The target is a RelE/ParE family toxin from a type II toxin-antitoxin system.

Target sequence: MFFYKTPAGNEPVRNWLKVLPPEEKKSIGEDIKAVEMSWPIGLPLVRKMDAELWEVRTDLPNKISRVVFTVWKGFMVLLHGIMKKSQKTPQEDLELAKKRRNAVRRGGATDEE

The starting minibinder has 81 residues and three helices: QRRRLSSAEARELLRERVVALFLFDFFAGDIPEADEEDRRDAEEVADRVADRVLRVLQRQPDPERFLRRLRRLAERYRRAR

Here is the predicted structure of the unmutated complex.
């Protein structure tokens, strides 16, 4: 498994996980490991969002965590973490995840293209 | 040449893999060595993950082949990191 890295070298999902309460990080990390170990055999908590784009949903007290990922050359790459109670438009989060998926899949060949 | 693994042996092998990978992915970059609480958390996570994955494997036509693929993937992952 890898964390998506921005051109500036930041890892948004890693940083997002670091600031969560320890029990939330543990629950989210458990679900991610279960998906990684069972892939490509899907678990009920995985939903396909688009071509080569999936999310892991983790139920937490009073909220739902969503971690969007792609799979590139057999590795999960974590693209975006979402922690929401409200009905904010998922379209913005989906578009960001799609951009990062495209960057990962393109950058897997070369960084300059 | 391969001996058959019991369900308990397969579970323990899977559990050990998850302990290592969970610690590596979520702790290695910021903590040079995991403390005792982090290891305890990783072991609890690994127990639950092993049970969840074994339930999926029970429905597979060749569960040992699936476990061999997981082992090879985990080794490549460690070498890449």
């Amino acid at each position: 498994m890898f964390f998506y890295k921005t051109p500036a070298g930041n890892e948004p999902v890693r940083n997002w996980l670091k600031v969560l309460p320890p029990e939330e990080k543990k629950s989210i990390g458990e679900d991610i490991k279960a998906v990684e170990m069972s892939w490509p055999i899907g678990l009920p908590l995985v939903r396909k969002m688009d071509a080569e784009l999936w999310e892991v949903r983790t139920d937490l007290p009073n909220k739902i965590s969503r971690v969007v990922f792609t799979v590139w050359k057999g590795f999960m790459v974590l693209l975006h973490g979402i922690m929401k109670k409200s009905q904010k438009t998922p379209q913005e989060d989906l578009e960001l995840a799609k951009k990062r998926r495209n960057a990962v899949r393109r950058g897997g060949a070369t960084d300059e293209e | 040449q391969r001996r058959r693994l019991s369900s308990a042996e397969a579970r323990e092998l899977l559990r050990e893999r998850v302990v290592a990978l969970f610690l590596f992915d979520f702790f290695a970059g910021d903590i040079p060595e995991a403390d005792e609480e982090d290891r305890r958390d990783a072991e609890e996570v690994a127990d639950r993950v092993a049970d969840r994955v074994l339930r999926v494997l029970q429905r597979q036509p060749d569960p040992e082949r699936f476990l061999r693929r997981l082992r090879r993937l985990a080794e490549r992952y460690r070498r890449a990191r």

The site centres on a helical stretch of the target that mixes charged residues (K26, E30, D31, K33) with small or nonpolar ones (G29, I32, A34, M37). Loop residues such as M1, F3, W39 and I41 lie around it. The structures and the effects of each change are computed predictions, not measurements.

## Design 1: F26→Y

Would F26→Y be preferred over the starting design for engaging the target? No, it is predicted to bind far worse. Binder F26, in helix 1, nestles among target M1, F3, L17, G29, I32 and K33. Tyrosine adds only a hydroxyl, yet the variant has no reliable pose. This largely nonpolar pocket may lack the room or a partner for that group.

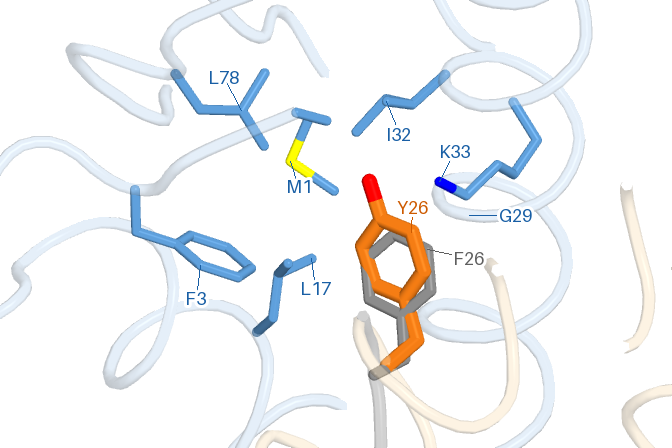
F26→Y, with the old side chain gray, the new one orange and target residues, including M1, F3, L17 and I32, blue. Only one of the repeated predictions is pictured each time, with dashes for its possible hydrogen bonds; only those that persist from model to model count as bonds in the text.

## Design 2: Changes in all three helices

What does L21→I + F26→H + E44→V + L70→H do to binding? It greatly impairs predicted binding. In the starting binder, L21 rests on target K33, E44 forms a salt bridge with target K26, and L70 touches target M37. The variant cannot be placed confidently. Losing the bridge or putting polar histidine in the F26 pocket could be responsible, but neither is tested alone.

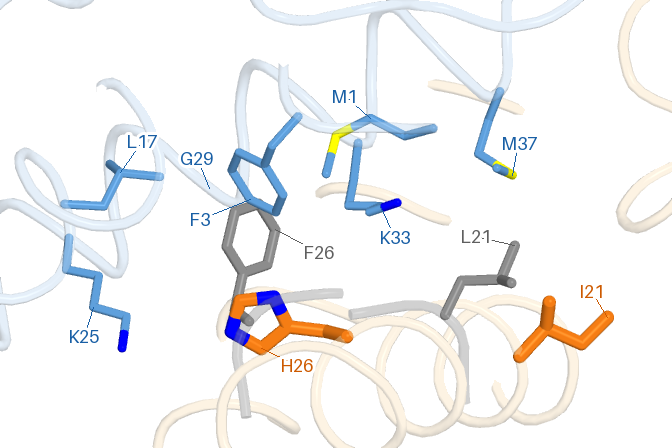
F26→H and L21→I laid onto the earlier pose, near target M1, F3, L17 and K33.

## Design 3: R48→W

Does R48→W make the binder stick better? No, modelled binding is much worse, with no dependable pose. Binder R48, in helix 2, forms a salt bridge with target E30 while lying near the like-charged target K26. Tryptophan would remove that repulsion, but the lost bridge and the bulky ring probably cost more.

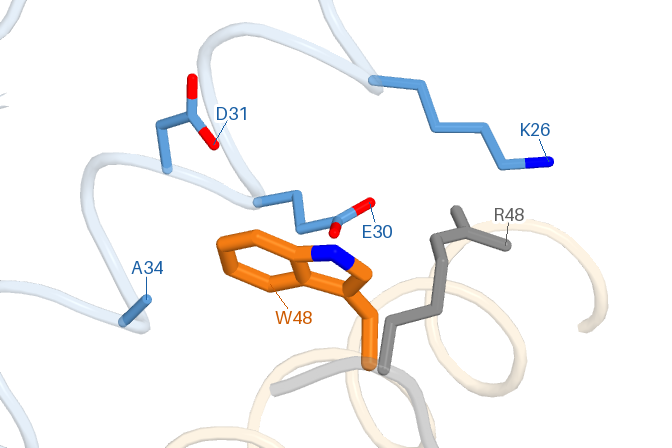
R48→W laid onto the earlier pose, beside target K26, E30, D31 and A34.

## Design 4: V49→K

How does predicted affinity change with V49→K? It falls sharply. Binder V49, in helix 2, fits against target E30, K33 and A34. Where lysine would sit is uncertain, but a long, charged side chain seems ill suited to this close packing beside the target's own K33.

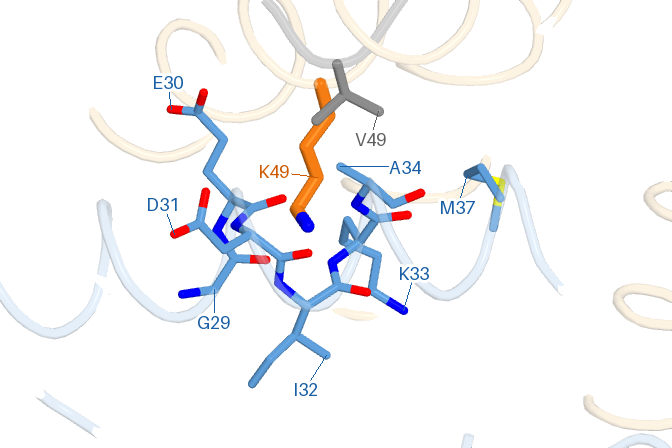
V49→K laid onto the earlier pose, facing target E30, K33 and A34.

## Design 5: Helices and tail

Would D25→K + V56→I + L70→F + R81→G beat the best design so far? No, the starting design is expected to bind far better. Binder D25 pairs with target K33, so reversing its charge may create repulsion, despite the nearby target E36. Binder V56 and L70 meet target I41 and M37 respectively, while R81 only grazes target M1. Without a trustworthy pose, the part each change plays stays unclear.

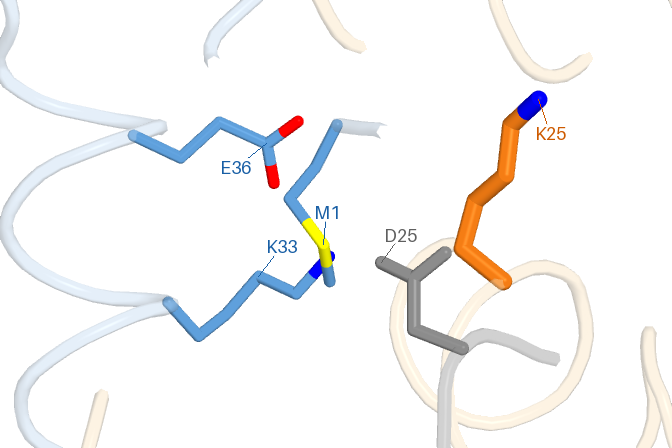
D25→K with target M1, K33 and E36.

## Design 6: L21→F

What effect does L21→F have on binding? It weakens predicted binding. In helix 1, the new ring keeps leucine's contact with target K33 and also reaches target M1 and F3. Binder R17 and F26 gain packing on target M37 and K25 respectively. However, binder V18 loses target M37, F22 loses target K33, and D25 loses target M1. The larger side chain appears to win its contacts at its neighbours' expense.

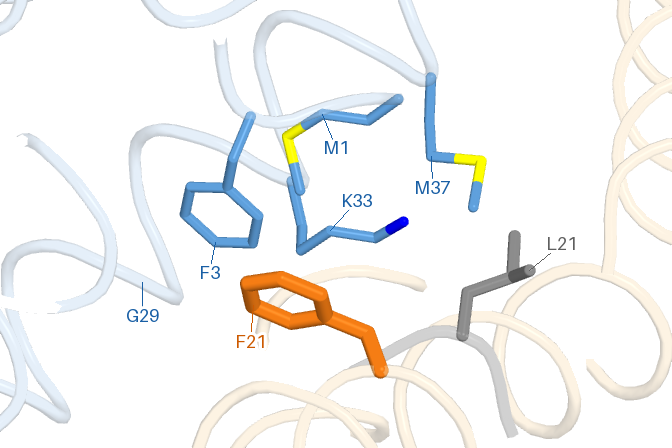
L21→F with target M1, F3, K33 and M37.

## Design 7: Positions 26, 45, 49 and 73

Does F26→M + V45→N + V49→Y + L73→T tighten the binder's grip? No, computed binding is far weaker, and no clear pose emerges. Methionine removes the ring from the F26 pocket. Binder V45 and V49, which lie along the target helix from K26 to A34, become polar and bulky respectively. Any of these could hurt, whereas binder L73 has only a glancing contact with target G74 to lose.

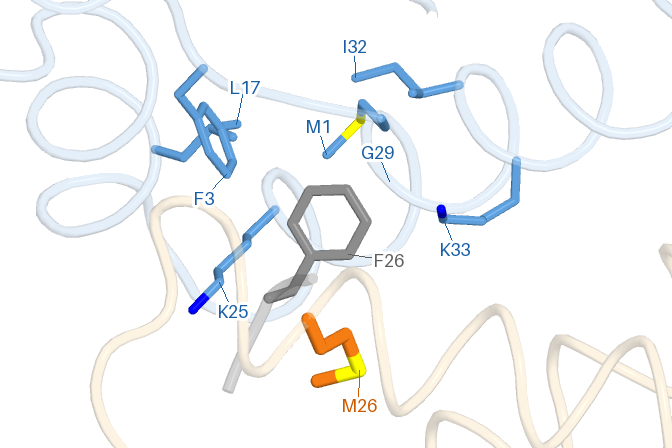
F26→M laid onto the earlier pose, among target M1, F3, L17 and I32.

## Design 8: L14→K

What happens to predicted affinity with L14→K? It drops steeply, and the pose becomes uncertain. Binder L14, in helix 1, has no steady contact with the target in the starting design, so contacts do not explain this. Lysine might disturb the packing between the binder's own helices.

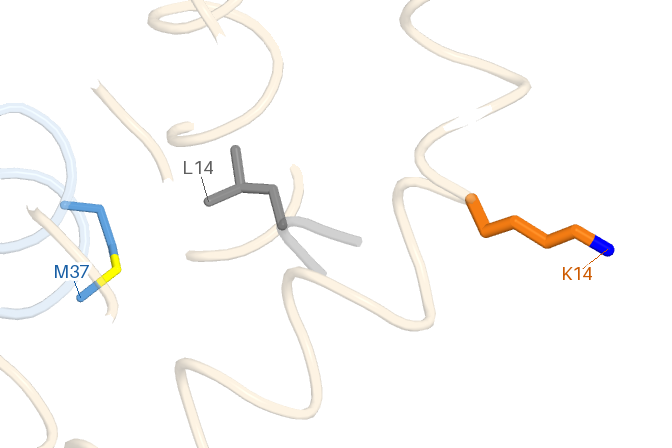
L14→K laid onto the earlier pose, with target M37.

## Design 9: Positions 21, 41, 45 and 80

Is L21→R + D41→Y + V45→L + A80→L preferable to the best design so far? No, it is predicted to bind much less well, with no settled pose. Arginine brings a positive charge to where binder L21 touches target K33, and tyrosine removes the salt bridge from binder D41 to target K26. Both are plausible causes, though leucine at 45 might also crowd target K26 and E30. Binder A80 has no regular target contact beforehand.

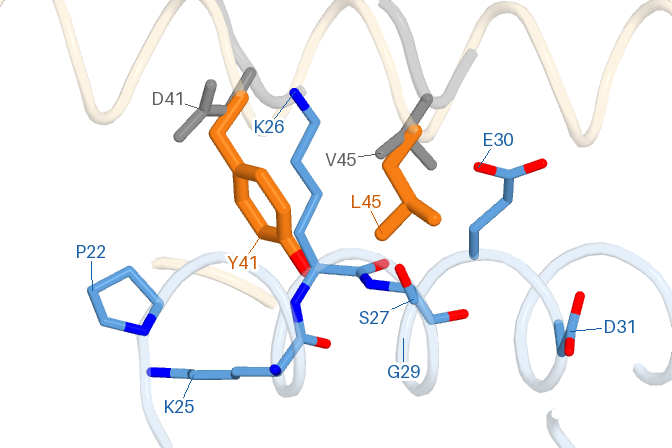
D41→Y and V45→L laid onto the earlier pose, near target K25, K26 and E30.

## Design 10: Positions 26, 44, 49 and 70

How does F26→M + E44→I + V49→F + L70→R affect binding? It severely impairs modelled binding. The binder gives up its pocket-filling ring and a salt bridge to target K26, while gaining bulk opposite target A34 and charge beside target M37. With no credible pose to inspect, these possible causes cannot be separated.

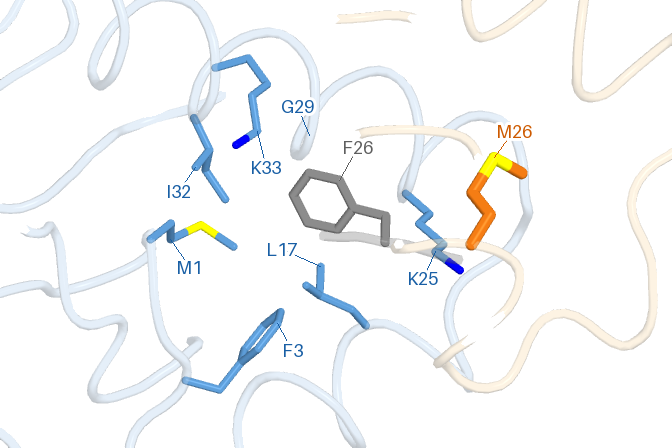
F26→M laid onto the earlier pose, with target F3, L17, G29 and K33.

## Design 11: Positions 25, 41, 48 and 49

Does D25→F + D41→K + R48→S + V49→F help the binder hold on? No, predicted binding is far worse, and the variant's placement is unresolved. Binder D25, D41 and R48 originally pair with target K33, K26 and E30 respectively. None of the replacements can keep those salt bridges, which likely matters, although the larger ring at binder position 49 may contribute too.

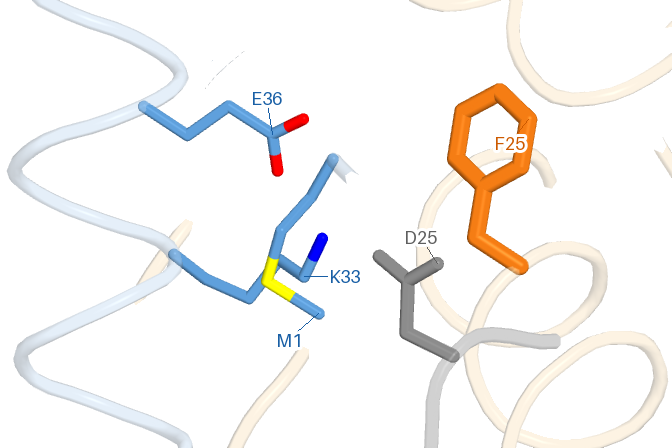
D25→F laid onto the earlier pose, beside target M1, K33 and E36.

## Design 12: A loop and helix 2

Where does D30→A + R48→K + V53→A + V56→K take predicted affinity? Far lower, with no reliable pose. Lysine keeps the charge of binder R48 but may not match its reach to target E30. At binder position 56, a charge replaces nonpolar packing on target I41. Binder V53 only brushes target A34, M37 and S38, and binder D30 makes no lasting contact. No one change can be blamed.

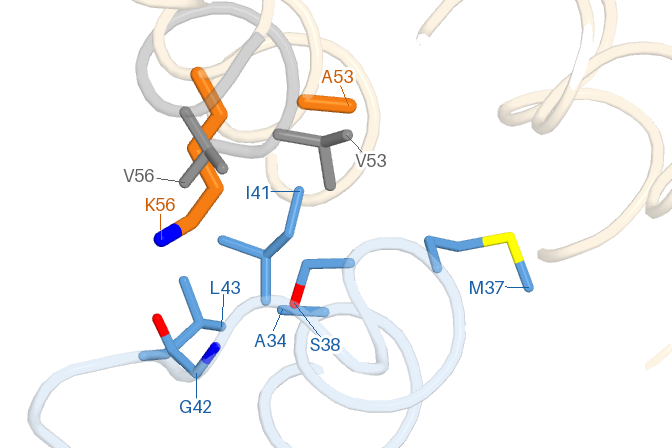
V56→K and V53→A laid onto the earlier pose, near target M37, S38, I41 and L43.

## Design 13: Helices 1 and 2

Would F22→Y + D41→Q + V49→Y + R52→Q engage the target better? No, the starting design remains far ahead in predicted binding. The glutamines cannot keep the salt bridges from binder D41 to target K26 or from binder R52 to target E30 and D31. The tyrosines add bulk and polarity around target G29, K33 and A34. Either effect could explain why no convincing pose appears.

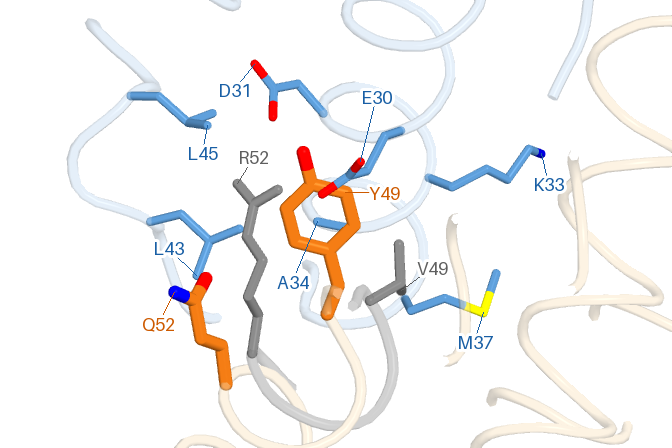
V49→Y and R52→Q laid onto the earlier pose, with target E30, D31, K33 and A34.

## Design 14: Q60→E

What does Q60→E do to binding? It leaves predicted binding about the same. Binder Q60, in a loop, leans on target I41, while glutamate only skims it. That contact seems to contribute little, and the starting design stays the best so far.

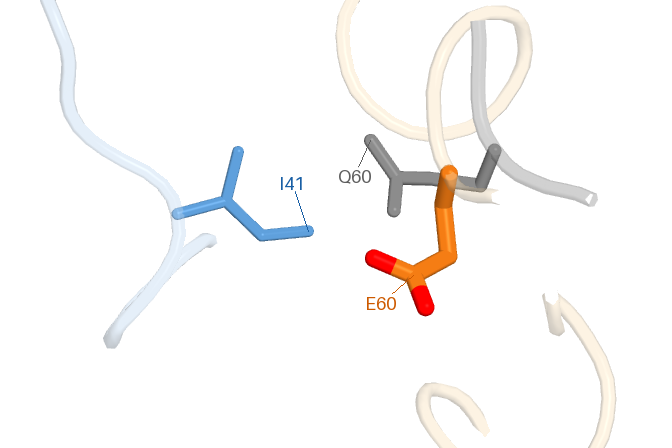
Q60→E beside target I41.

## Design 15: F66→A

Does F66→A make the binder stick better? Yes, predicted binding improves, and the change is carried forward. Binder F66, in helix 3, lies against target S38 and I41. Alanine makes no steady target contact, but binder V56 now reaches target L43. Removing the ring may let helix 2 settle more comfortably against this target loop.

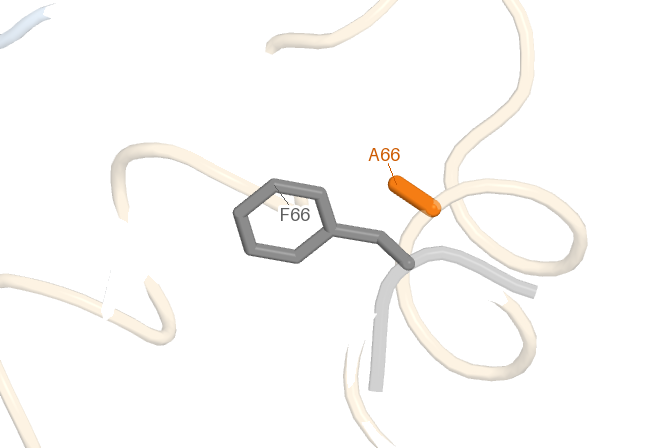
F66→A, with the old binder laid onto the new pose and no target residue close enough to be drawn.

## Design 16: Positions 19, 36, 73 and 77

How does predicted affinity respond to adding V19→Y + E36→P + L73→R + Y77→L to the F66→A design? It rises greatly, and all four changes are kept. Binder L73 hardly reaches target W39, whereas arginine lies against it and hydrogen-bonds to the backbone of target E36 and G74. Its long chain and hydrogen-donating tip suit an aromatic ring with backbone carbonyls nearby.

Binder L77 keeps tyrosine's packing on target E36 and F75, and binder R17 and R76 gain contacts with target M37 and F75 respectively. Binder positions 19 and 36 have no steady target contact before or after. The new arginine contacts are suggestive, but the gain belongs to the four changes together.

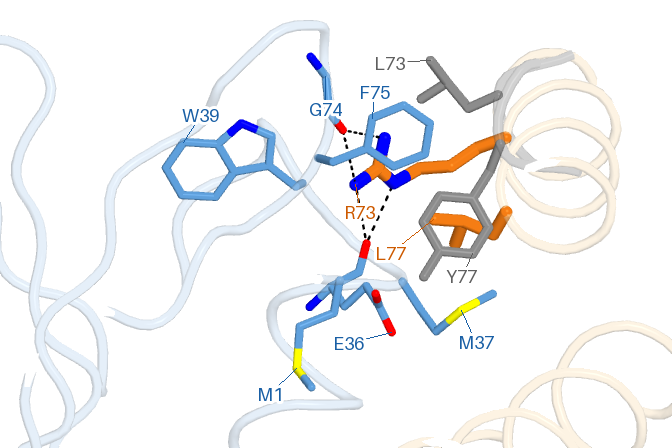
Y77→L and L73→R, with the old binder laid onto the new pose, near target E36, W39, G74 and F75.

## What this target wants

The best design overall carries V19→Y + E36→P + F66→A + L73→R + Y77→L. It has a confidently modelled interface and is predicted to bind far better than the start.

Final sequence: QRRRLSSAEARELLRERVYALFLFDFFAGDIPEADPEDRRDAEEVADRVADRVLRVLQRQPDPERALRRLRRRAERLRRAR

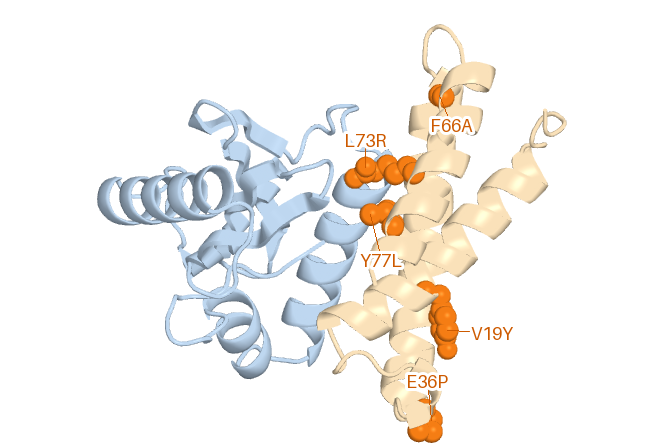
The final complex, with the target pale blue, the binder pale orange and side chains that differ from the start as orange spheres.

In binder helix 1, the predictions favor phenylalanine at 26 for the pocket around target F3, L17 and I32, with leucine at 14 and 21. In helix 2, they favor compact V49 against the target helix and R48 opposite target E30. The best design also keeps nonpolar F22, V45, V53 and V56, acidic D25, D41 and E44 facing the target's lysines, and R52 facing its acids, though these positions are changed only in groups.

In helix 3, the predictions favor a small residue at 66 and, as part of a combined change, arginine at 73 and leucine at 77 near target W39 and F75.

They argue against a hydroxyl on binder residue 26, a large ring at 21 or 48, and lysine at 14 or 49. Extra contacts at one position are a poor guide: L21→F touches more of the target yet lowers predicted affinity, while F66→A touches less and raises it.